# Side-chain swaps in a minibinder against a Chloroflexota transglutaminase-like protein

A tryptophan sits in a loop of the target, a transglutaminase-like domain-containing protein from Chloroflexota, and meets the third helix of an 83-residue minibinder. Elsewhere, the binder's second strand pairs with a target strand, and its second helix forms salt bridges with target arginines.

Target sequence: MGKLLFMLETESQRRGLIQPGQDIDAKAAFALVRDMPYQRASSRAPEAVIQEWRGTCSGKHYLLDRIFEEEGMESKVIMCTHRFTEETTANYPSELREVVARGPVPDVHTYVRLKTDAGWMTVDATWPAKTEPLGMTVNS

Starting binder: MEGLTEDELILELIKEALKDYDYEIIIVLPDGIIYIEPLDKSLDIFDKIEETMRKRGVKVLNSGERFFKKMSFLENKLNEKIQ

Folding the sequences together gives this model.
């Protein structure tokens, strides 16, 4: 068990998110990181994201990429440019849609590609499960 | 960079921001979406890209900051309700 996975396991137990003595695998690590609040930590450093239990897409995915690599898996960080537009945010709350009403909002999305026995897969832990009613795309 | 579309200018600014980093542009889509793989995984690459986006779109960046602040506010409201 790598350092970051052990830190994540320890902090998850301290927060009551897993049972004492429960080991977590890569899938459980994804779900725990995904469900961290979507908020900036004090830095994007993996330790800060774990200790403060929050991260944006870059913080969450850099953490997951490092966890996967420490566990001996092959992973890549991918960045893509995109824009929040009226079309892409149509299902979002009005508070968010008002921000894009005067024009597209550029952003850089960060996610992970992970090599598995079945090939490469996309890992995107951006939005916590609780935000799905707000219109966010929640992955599992 | 006279005559560049906004998408072309963003691409050129990203290339400038990352000039000292190993990276690969995977694909540039017709709608201006650019996929990039950072080959050195240093943390400061994120800061460089974010700074470049902020500098390029000072007026638009205010909208981006407002977007993420409102998102964080809404998520906090959900946490308070769930307790």
């Amino acid at each position: 068990m790598g350092k970051l996975l052990f830190m994540l396991e320890t902090e998850s137990q301290r927060r009551g998110l897993i049972q004492p003595g429960q080991d977590i695998d890569a899938k459980a690590a994804f779900a725990l990181v995904r469900d961290m609040p979507y908020q900036r930590a004090s830095s994007r450093a993996p330790e800060a994201v774990i200790q403060e239990w929050r991260g944006t897409c870059s913080g969450k995915h850099y953490l997951l990429d490092r966890i996967f690599e420490e566990e001996g898996m092959e992973s890549k960080v991918i960045m893509c440019t995109h824009r929040f537009t009226e079309e892409t945010t149509a299902n979002y709350p009005s508070e968010l849609r008002e921000v894009v009403a005067r024009g597209p909002v550029p952003d850089v999305h960060t996610y992970v590609r992970l090599k598995t026995d079945a090939g490469w897969m996309t890992v995107d832990a951006t939005w916590p499960a609780k935000t799905e009613p707000l219109g966010m795309t929640v992955n599992s | 960079m006279e005559g560049l579309t906004e998408d072309e200018l963003i691409l050129e600014l990203i290339k400038e921001a990352l000039k000292d980093y190993d990276y690969e542009i995977i694909i540039v889509l017709p709608d201006g979406i650019i996929y990039i793989e950072p080959l050195d995984k240093s943390l400061d690459i994120f800061d460089k890209i974010e700074e470049t986006m902020r500098k390029r779109g000072v007026k638009v960046l205010n909208s981006g900051e407002r977007f993420f602040k409102k998102m964080s506010f809404l998520e906090n409201k959900l946490n308070e309700k769930i307790q």

Every structure and outcome here is computed, not measured. Each round makes swaps in the baseline, the best design so far.

## Round 1: I14T, G32N, I36F, M71T

This variant is predicted to be a weaker binder. In the baseline, binder M71 rests against target L96, W127 and M136, a greasy patch that short, polar threonine may fill poorly. Binder G32 and I36 make backbone hydrogen bonds to target T81 and M79, while I14 only grazes T81. The variant cannot be placed reliably, so no single swap takes the blame.

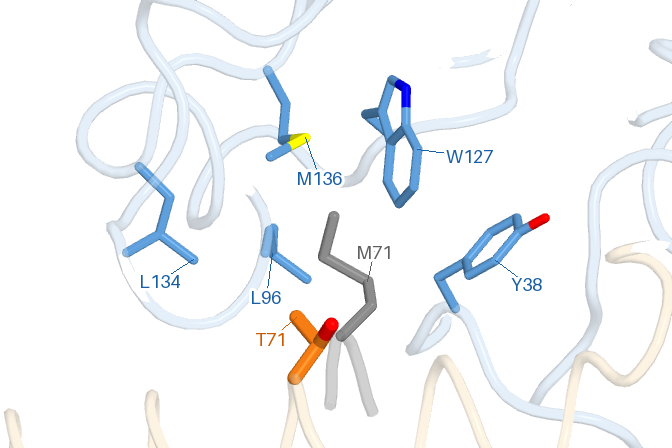
M71T laid onto the earlier pose near target L96, W127 and M136, with the old side chain gray, the new one orange and target residues blue. The close-ups each come from a single predicted structure, whose polar contacts are dashed; some don't hold up in repeat predictions, and the text doesn't count them.

## Round 2: E75N

When you put E75N into the binder, predicted affinity holds. Glutamate in helix 3 touches target P37, Y38 and T131 and hydrogen-bonds to the Y38 backbone. The shorter asparagine hardly reaches the target, suggesting those contacts are dispensable. The baseline stays.

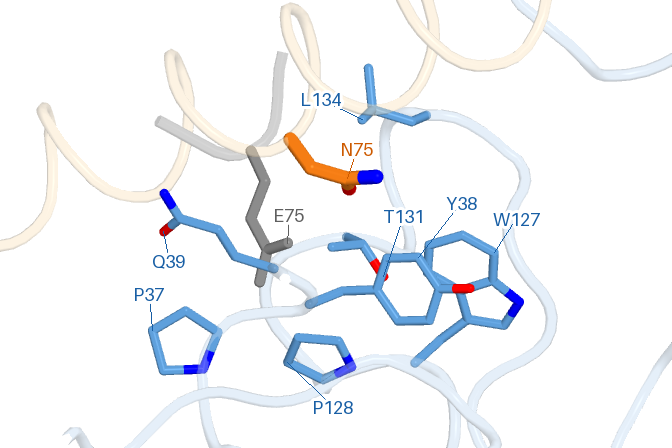
E75N beside target P37, Y38 and T131.

## Round 3: I34A, I36V, E37K, L43I

Modelled recognition is poorer than in the baseline, and no reliable pose emerges. Binder I34 and I36 normally pair backbones with target T81 and M79, E37 lies against target K76 and I78, and L43 against target R44, A45 and Y62. Trimming the strand's side chains or placing lysine beside lysine could each hurt.

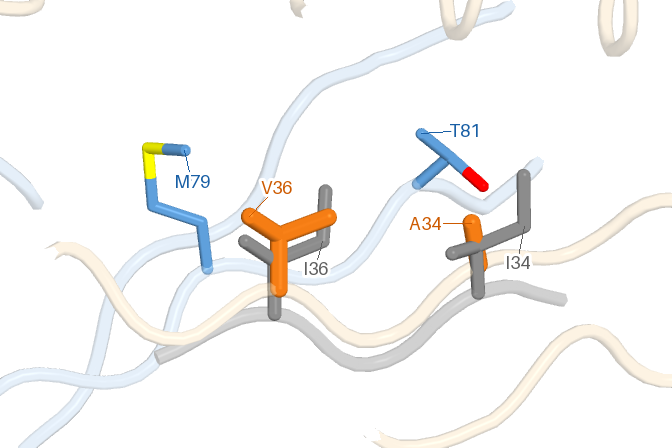
I34A and I36V opposite target M79 and T81.

## Round 4: V60L

V60L behaves as a greatly improved binder in the prediction and becomes the baseline. In the loop before helix 3, valine touches only target P106, whereas leucine also reaches D107 and V108. Neighbouring binder L61 gains contacts with target F84 and V105, so the longer side chain probably helps seat the whole loop.

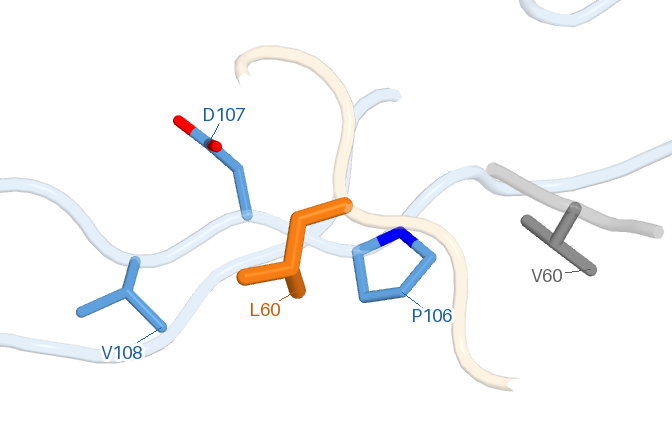
V60L near target P106, D107 and V108, with the old binder laid onto the new pose.

## Round 5: L61F

With L61F, predicted affinity falls. Leucine nestles against target F84, V105 and D107 and shares a backbone hydrogen bond with P106. Phenylalanine keeps no stable contact, and binder L60 loses target D107 and V108. In this setting, the ring appears to unseat the loop.

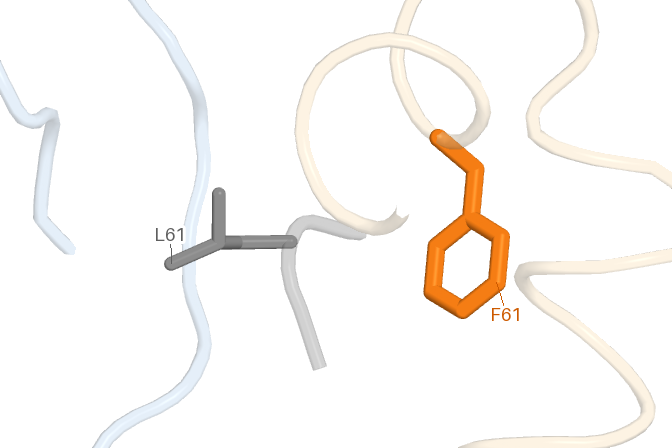
L61F, with the old binder laid onto the new pose and no target residue near enough to draw.

## Round 6: I26L, N79S

Computed recognition is about equal to the baseline's, and neither swap is kept. In binder strand 1, L26 loosens the contact with target I78. In helix 3, serine preserves asparagine's hydrogen bond to target K130, so either polar group seems adequate.

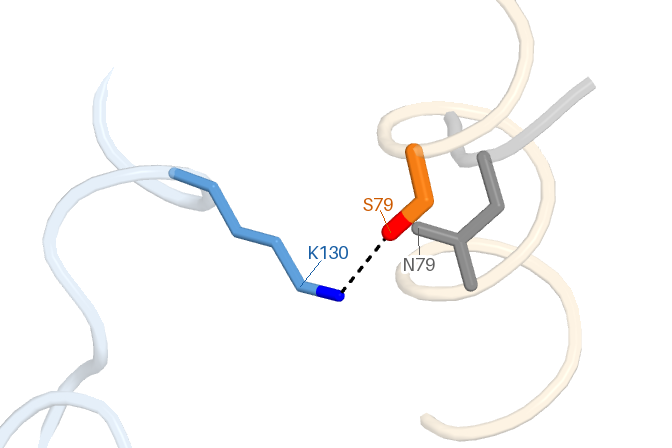
N79S beside target K130.

## Round 7: M71F

M71F is predicted to be an equivalent binder. Methionine here touches target L96 and W127, and the ring adds Y38, T131 and M136. Binder F68 meanwhile loses target Q39, perhaps offsetting the gain. Methionine stays.

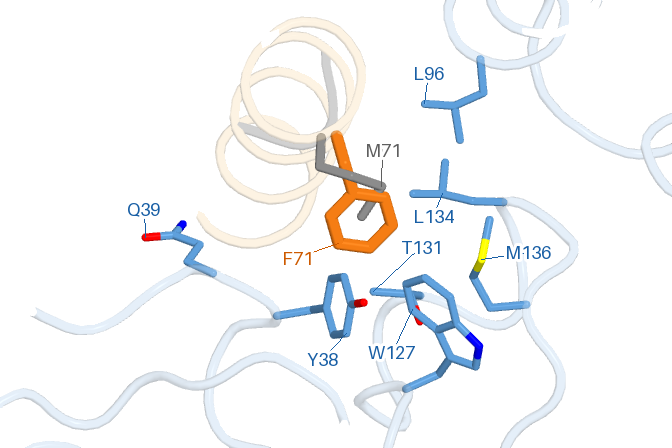
M71F among target Y38, L96, W127 and M136.

## Round 8: G64Y, E75V

These swaps lower predicted affinity. Binder G64 only brushes target R40, while tyrosine reaches V105 and D107. Position 75 trades target P37 for W127 and T131. However, binder L60 loses target D107 and V108, and L61 loses target F84, suggesting that the tyrosine crowds its own loop.

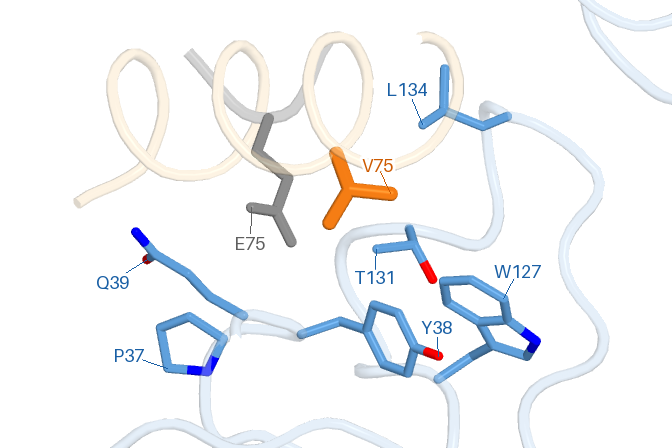
E75V near target P37, W127 and T131.

## Round 9: P38L, F46A

Modelled recognition improves, and both swaps enter the baseline. Proline has no backbone NH to donate. Leucine does, and binder L38 adds a backbone hydrogen bond with target V77 while still touching V77 and M79. In helix 2, A46 gives up target S58 and T110 but gains a backbone hydrogen bond to Y62. Either swap could supply the benefit.

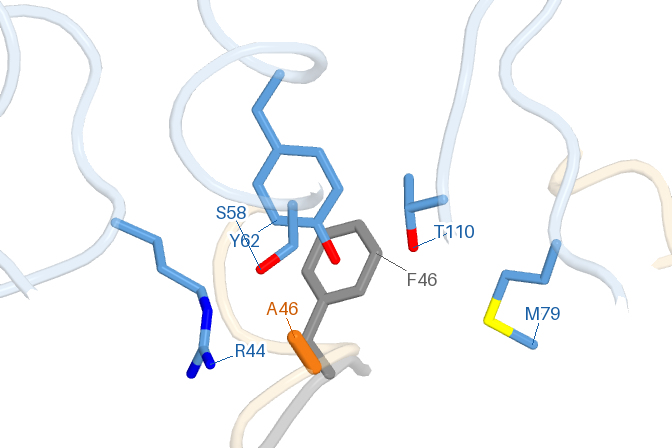
F46A near target R44, S58, Y62 and T110.

## Round 10: I14P, E50V, F68V, N79D

This variant is predicted to be a severely compromised binder, with no dependable pose. Proline may break helix 1, E50V removes a salt bridge to target R44, and F68V removes a ring lying against target Y38, Q39, R40 and T56. Binder N79 only skims target K130 beforehand. Their effects cannot be separated.

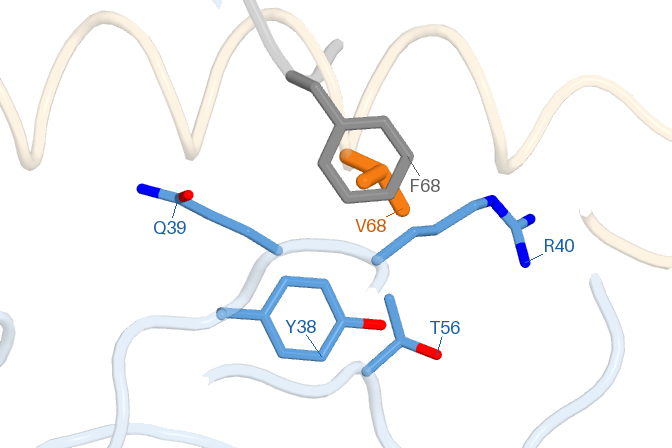
F68V near target Y38, Q39, R40 and T56.

## Round 11: L61K

When you put L61K into the binder, expected affinity falls. Lysine keeps the backbone bond to target P106 and adds a hydrogen bond to Y38, but loses leucine's contacts with V99 and V105. A charged side chain probably suits this nonpolar patch less well.

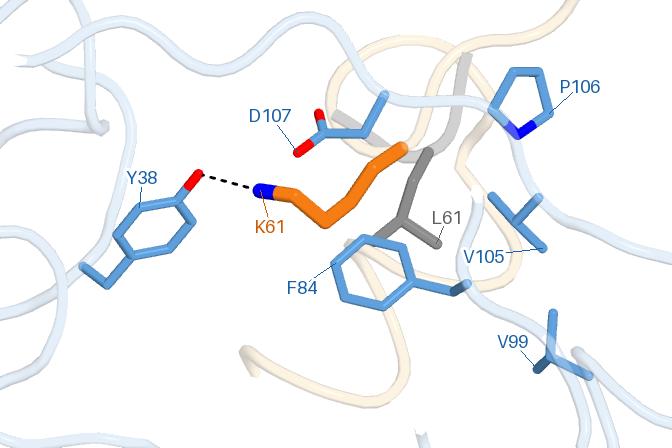
L61K among target Y38, F84, V99 and V105.

## Round 12: M71F

Predicted recognition with M71F again matches the baseline's. The ring extends methionine's contacts with target L96 and M136 to Y38, W127 and T131, while binder F67 trades target Y38 for V99. Broader contact brings no clear gain, and the swap is dropped.

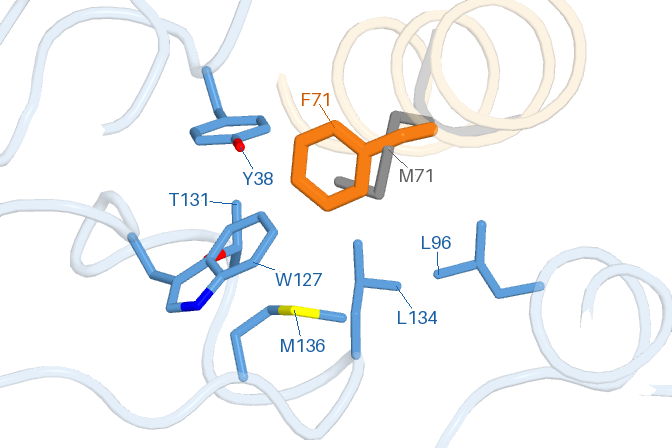
M71F against target L96, W127, T131 and M136.

## Round 13: I33S, L61F, F68L, M71F

This variant is modelled as an improved binder, and all four swaps carry forward. Binder F61 retains leucine's contacts and adds target Y92, V100 and a backbone hydrogen bond to D107. Binder F71 spreads beyond target L96 and M136 to Y38, W127, T131 and L134. The smaller L68 keeps target Y38 and R40 but releases Q39 and T56. Position 33 remains peripheral.

Alone, L61F hurts an earlier baseline and M71F is neutral. Perhaps L68 makes room for the rings, but no variant isolates that effect.

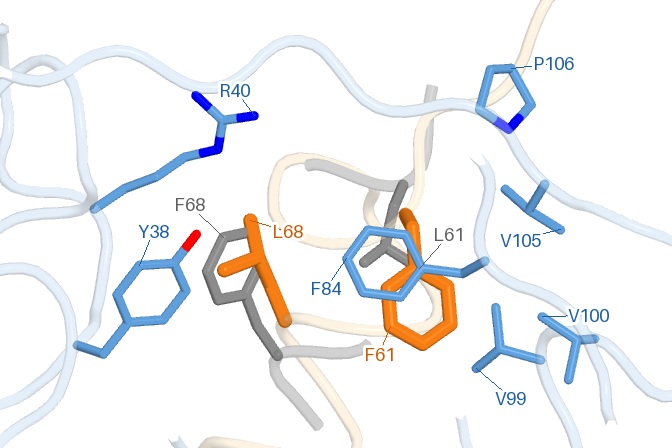
L61F and F68L near target Y38, R40, F84, V99 and V100.

## Round 14: L38P, K70F

With these swaps, predicted affinity falls sharply. Proline at binder position 38 removes the backbone bond to target V77. In helix 3, K70F exchanges a salt bridge with target E98 and contact with V99 for contact with L96. Either lost polar interaction may matter.

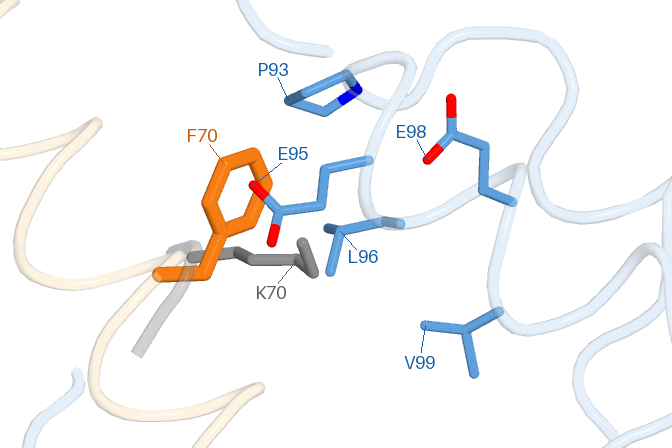
K70F near target L96, E98 and V99.

## Round 15: F71M

In the F71M variant, computed recognition is poorer. Methionine keeps target W127, T131 and M136 but loses Y38, L96 and L134. This single reversal shows that the ring contributes in the present baseline, although it is neutral in earlier ones.

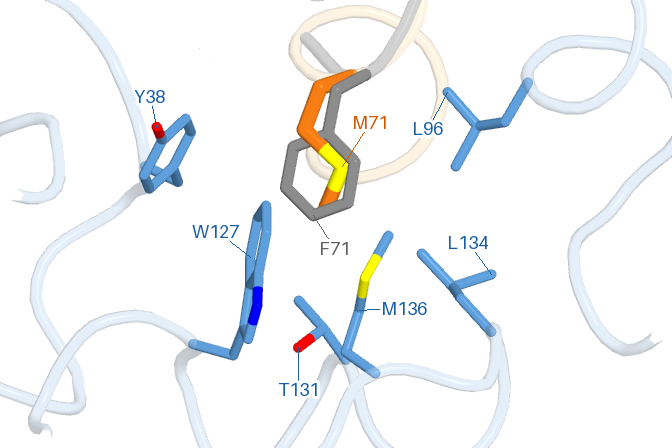
F71M among target Y38, L96, W127 and L134.

## Round 16: I34E, Y35F, L43M, R66I

This variant is predicted to be a much weaker binder. Binder E34 keeps its backbone bonds to target T81 but loses isoleucine's packing there, and I66 largely withdraws from target V99. Binder F35 adds target Y111 to its C80 contact, and M43 keeps leucine's partners. Glutamate may destabilize the strand, but these modest contact changes do not explain so large a drop.

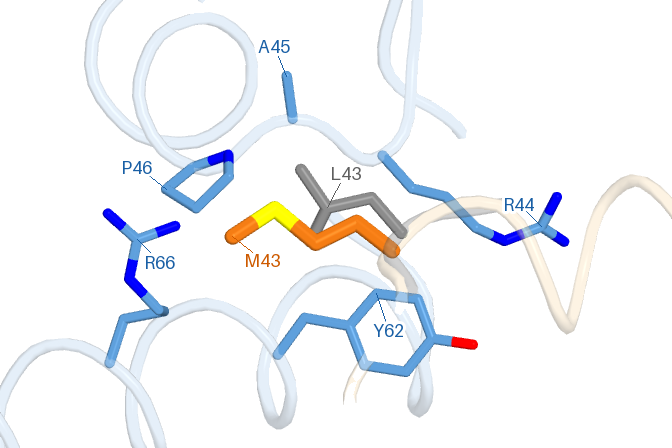
L43M near target P46, Y62 and R66.

## What this target wants from a binder

The best design comes from round 13 and is predicted to bind far better than the start. It carries I33S, P38L, F46A, V60L, L61F, F68L and M71F.

Final binder: MEGLTEDELILELIKEALKDYDYEIIIVLPDGSIYIELLDKSLDIADKIEETMRKRGVKLFNSGERFLKKFSFLENKLNEKIQ

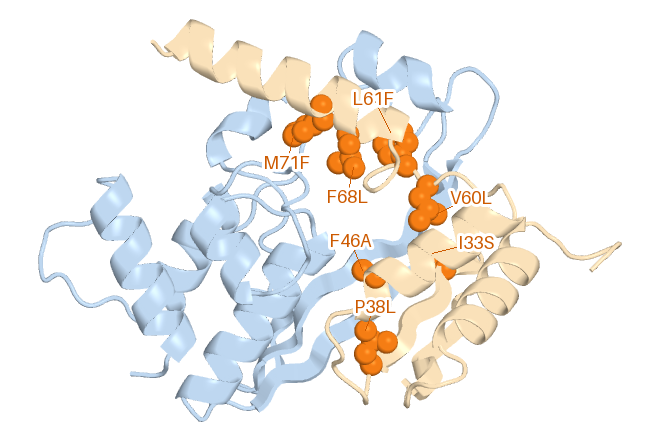
The final complex, with the target pale blue, the binder pale orange and side chains changed from the start as orange spheres.

The predictions favor a binder strand whose positions 34, 36 and 38 pair with target T81, M79 and V77, using nonpolar residues with a backbone NH available. In the binder's loop, they favor leucine at 60 against target P106 and D107, the clearest single gain, and a hydrophobic residue at 61 against target F84 and V105. Phenylalanine at 61, and at 71 beside target W127, is favored only in the final combination, which includes L68.

Around this core, the best design keeps complementary charges: binder D47 and E50 at target R44, binder K41 at target D65 and E69, and binder K70 at target E98, though none is tested alone. Binder positions 75 and 79 tolerate smaller polar residues.

The predictions argue against lysine at binder position 61 and bulk that dislodges its loop. Less certainly, because the swaps come in groups, they also disfavor proline at 14 or 38, a charge at 34 and the loss of salt bridges.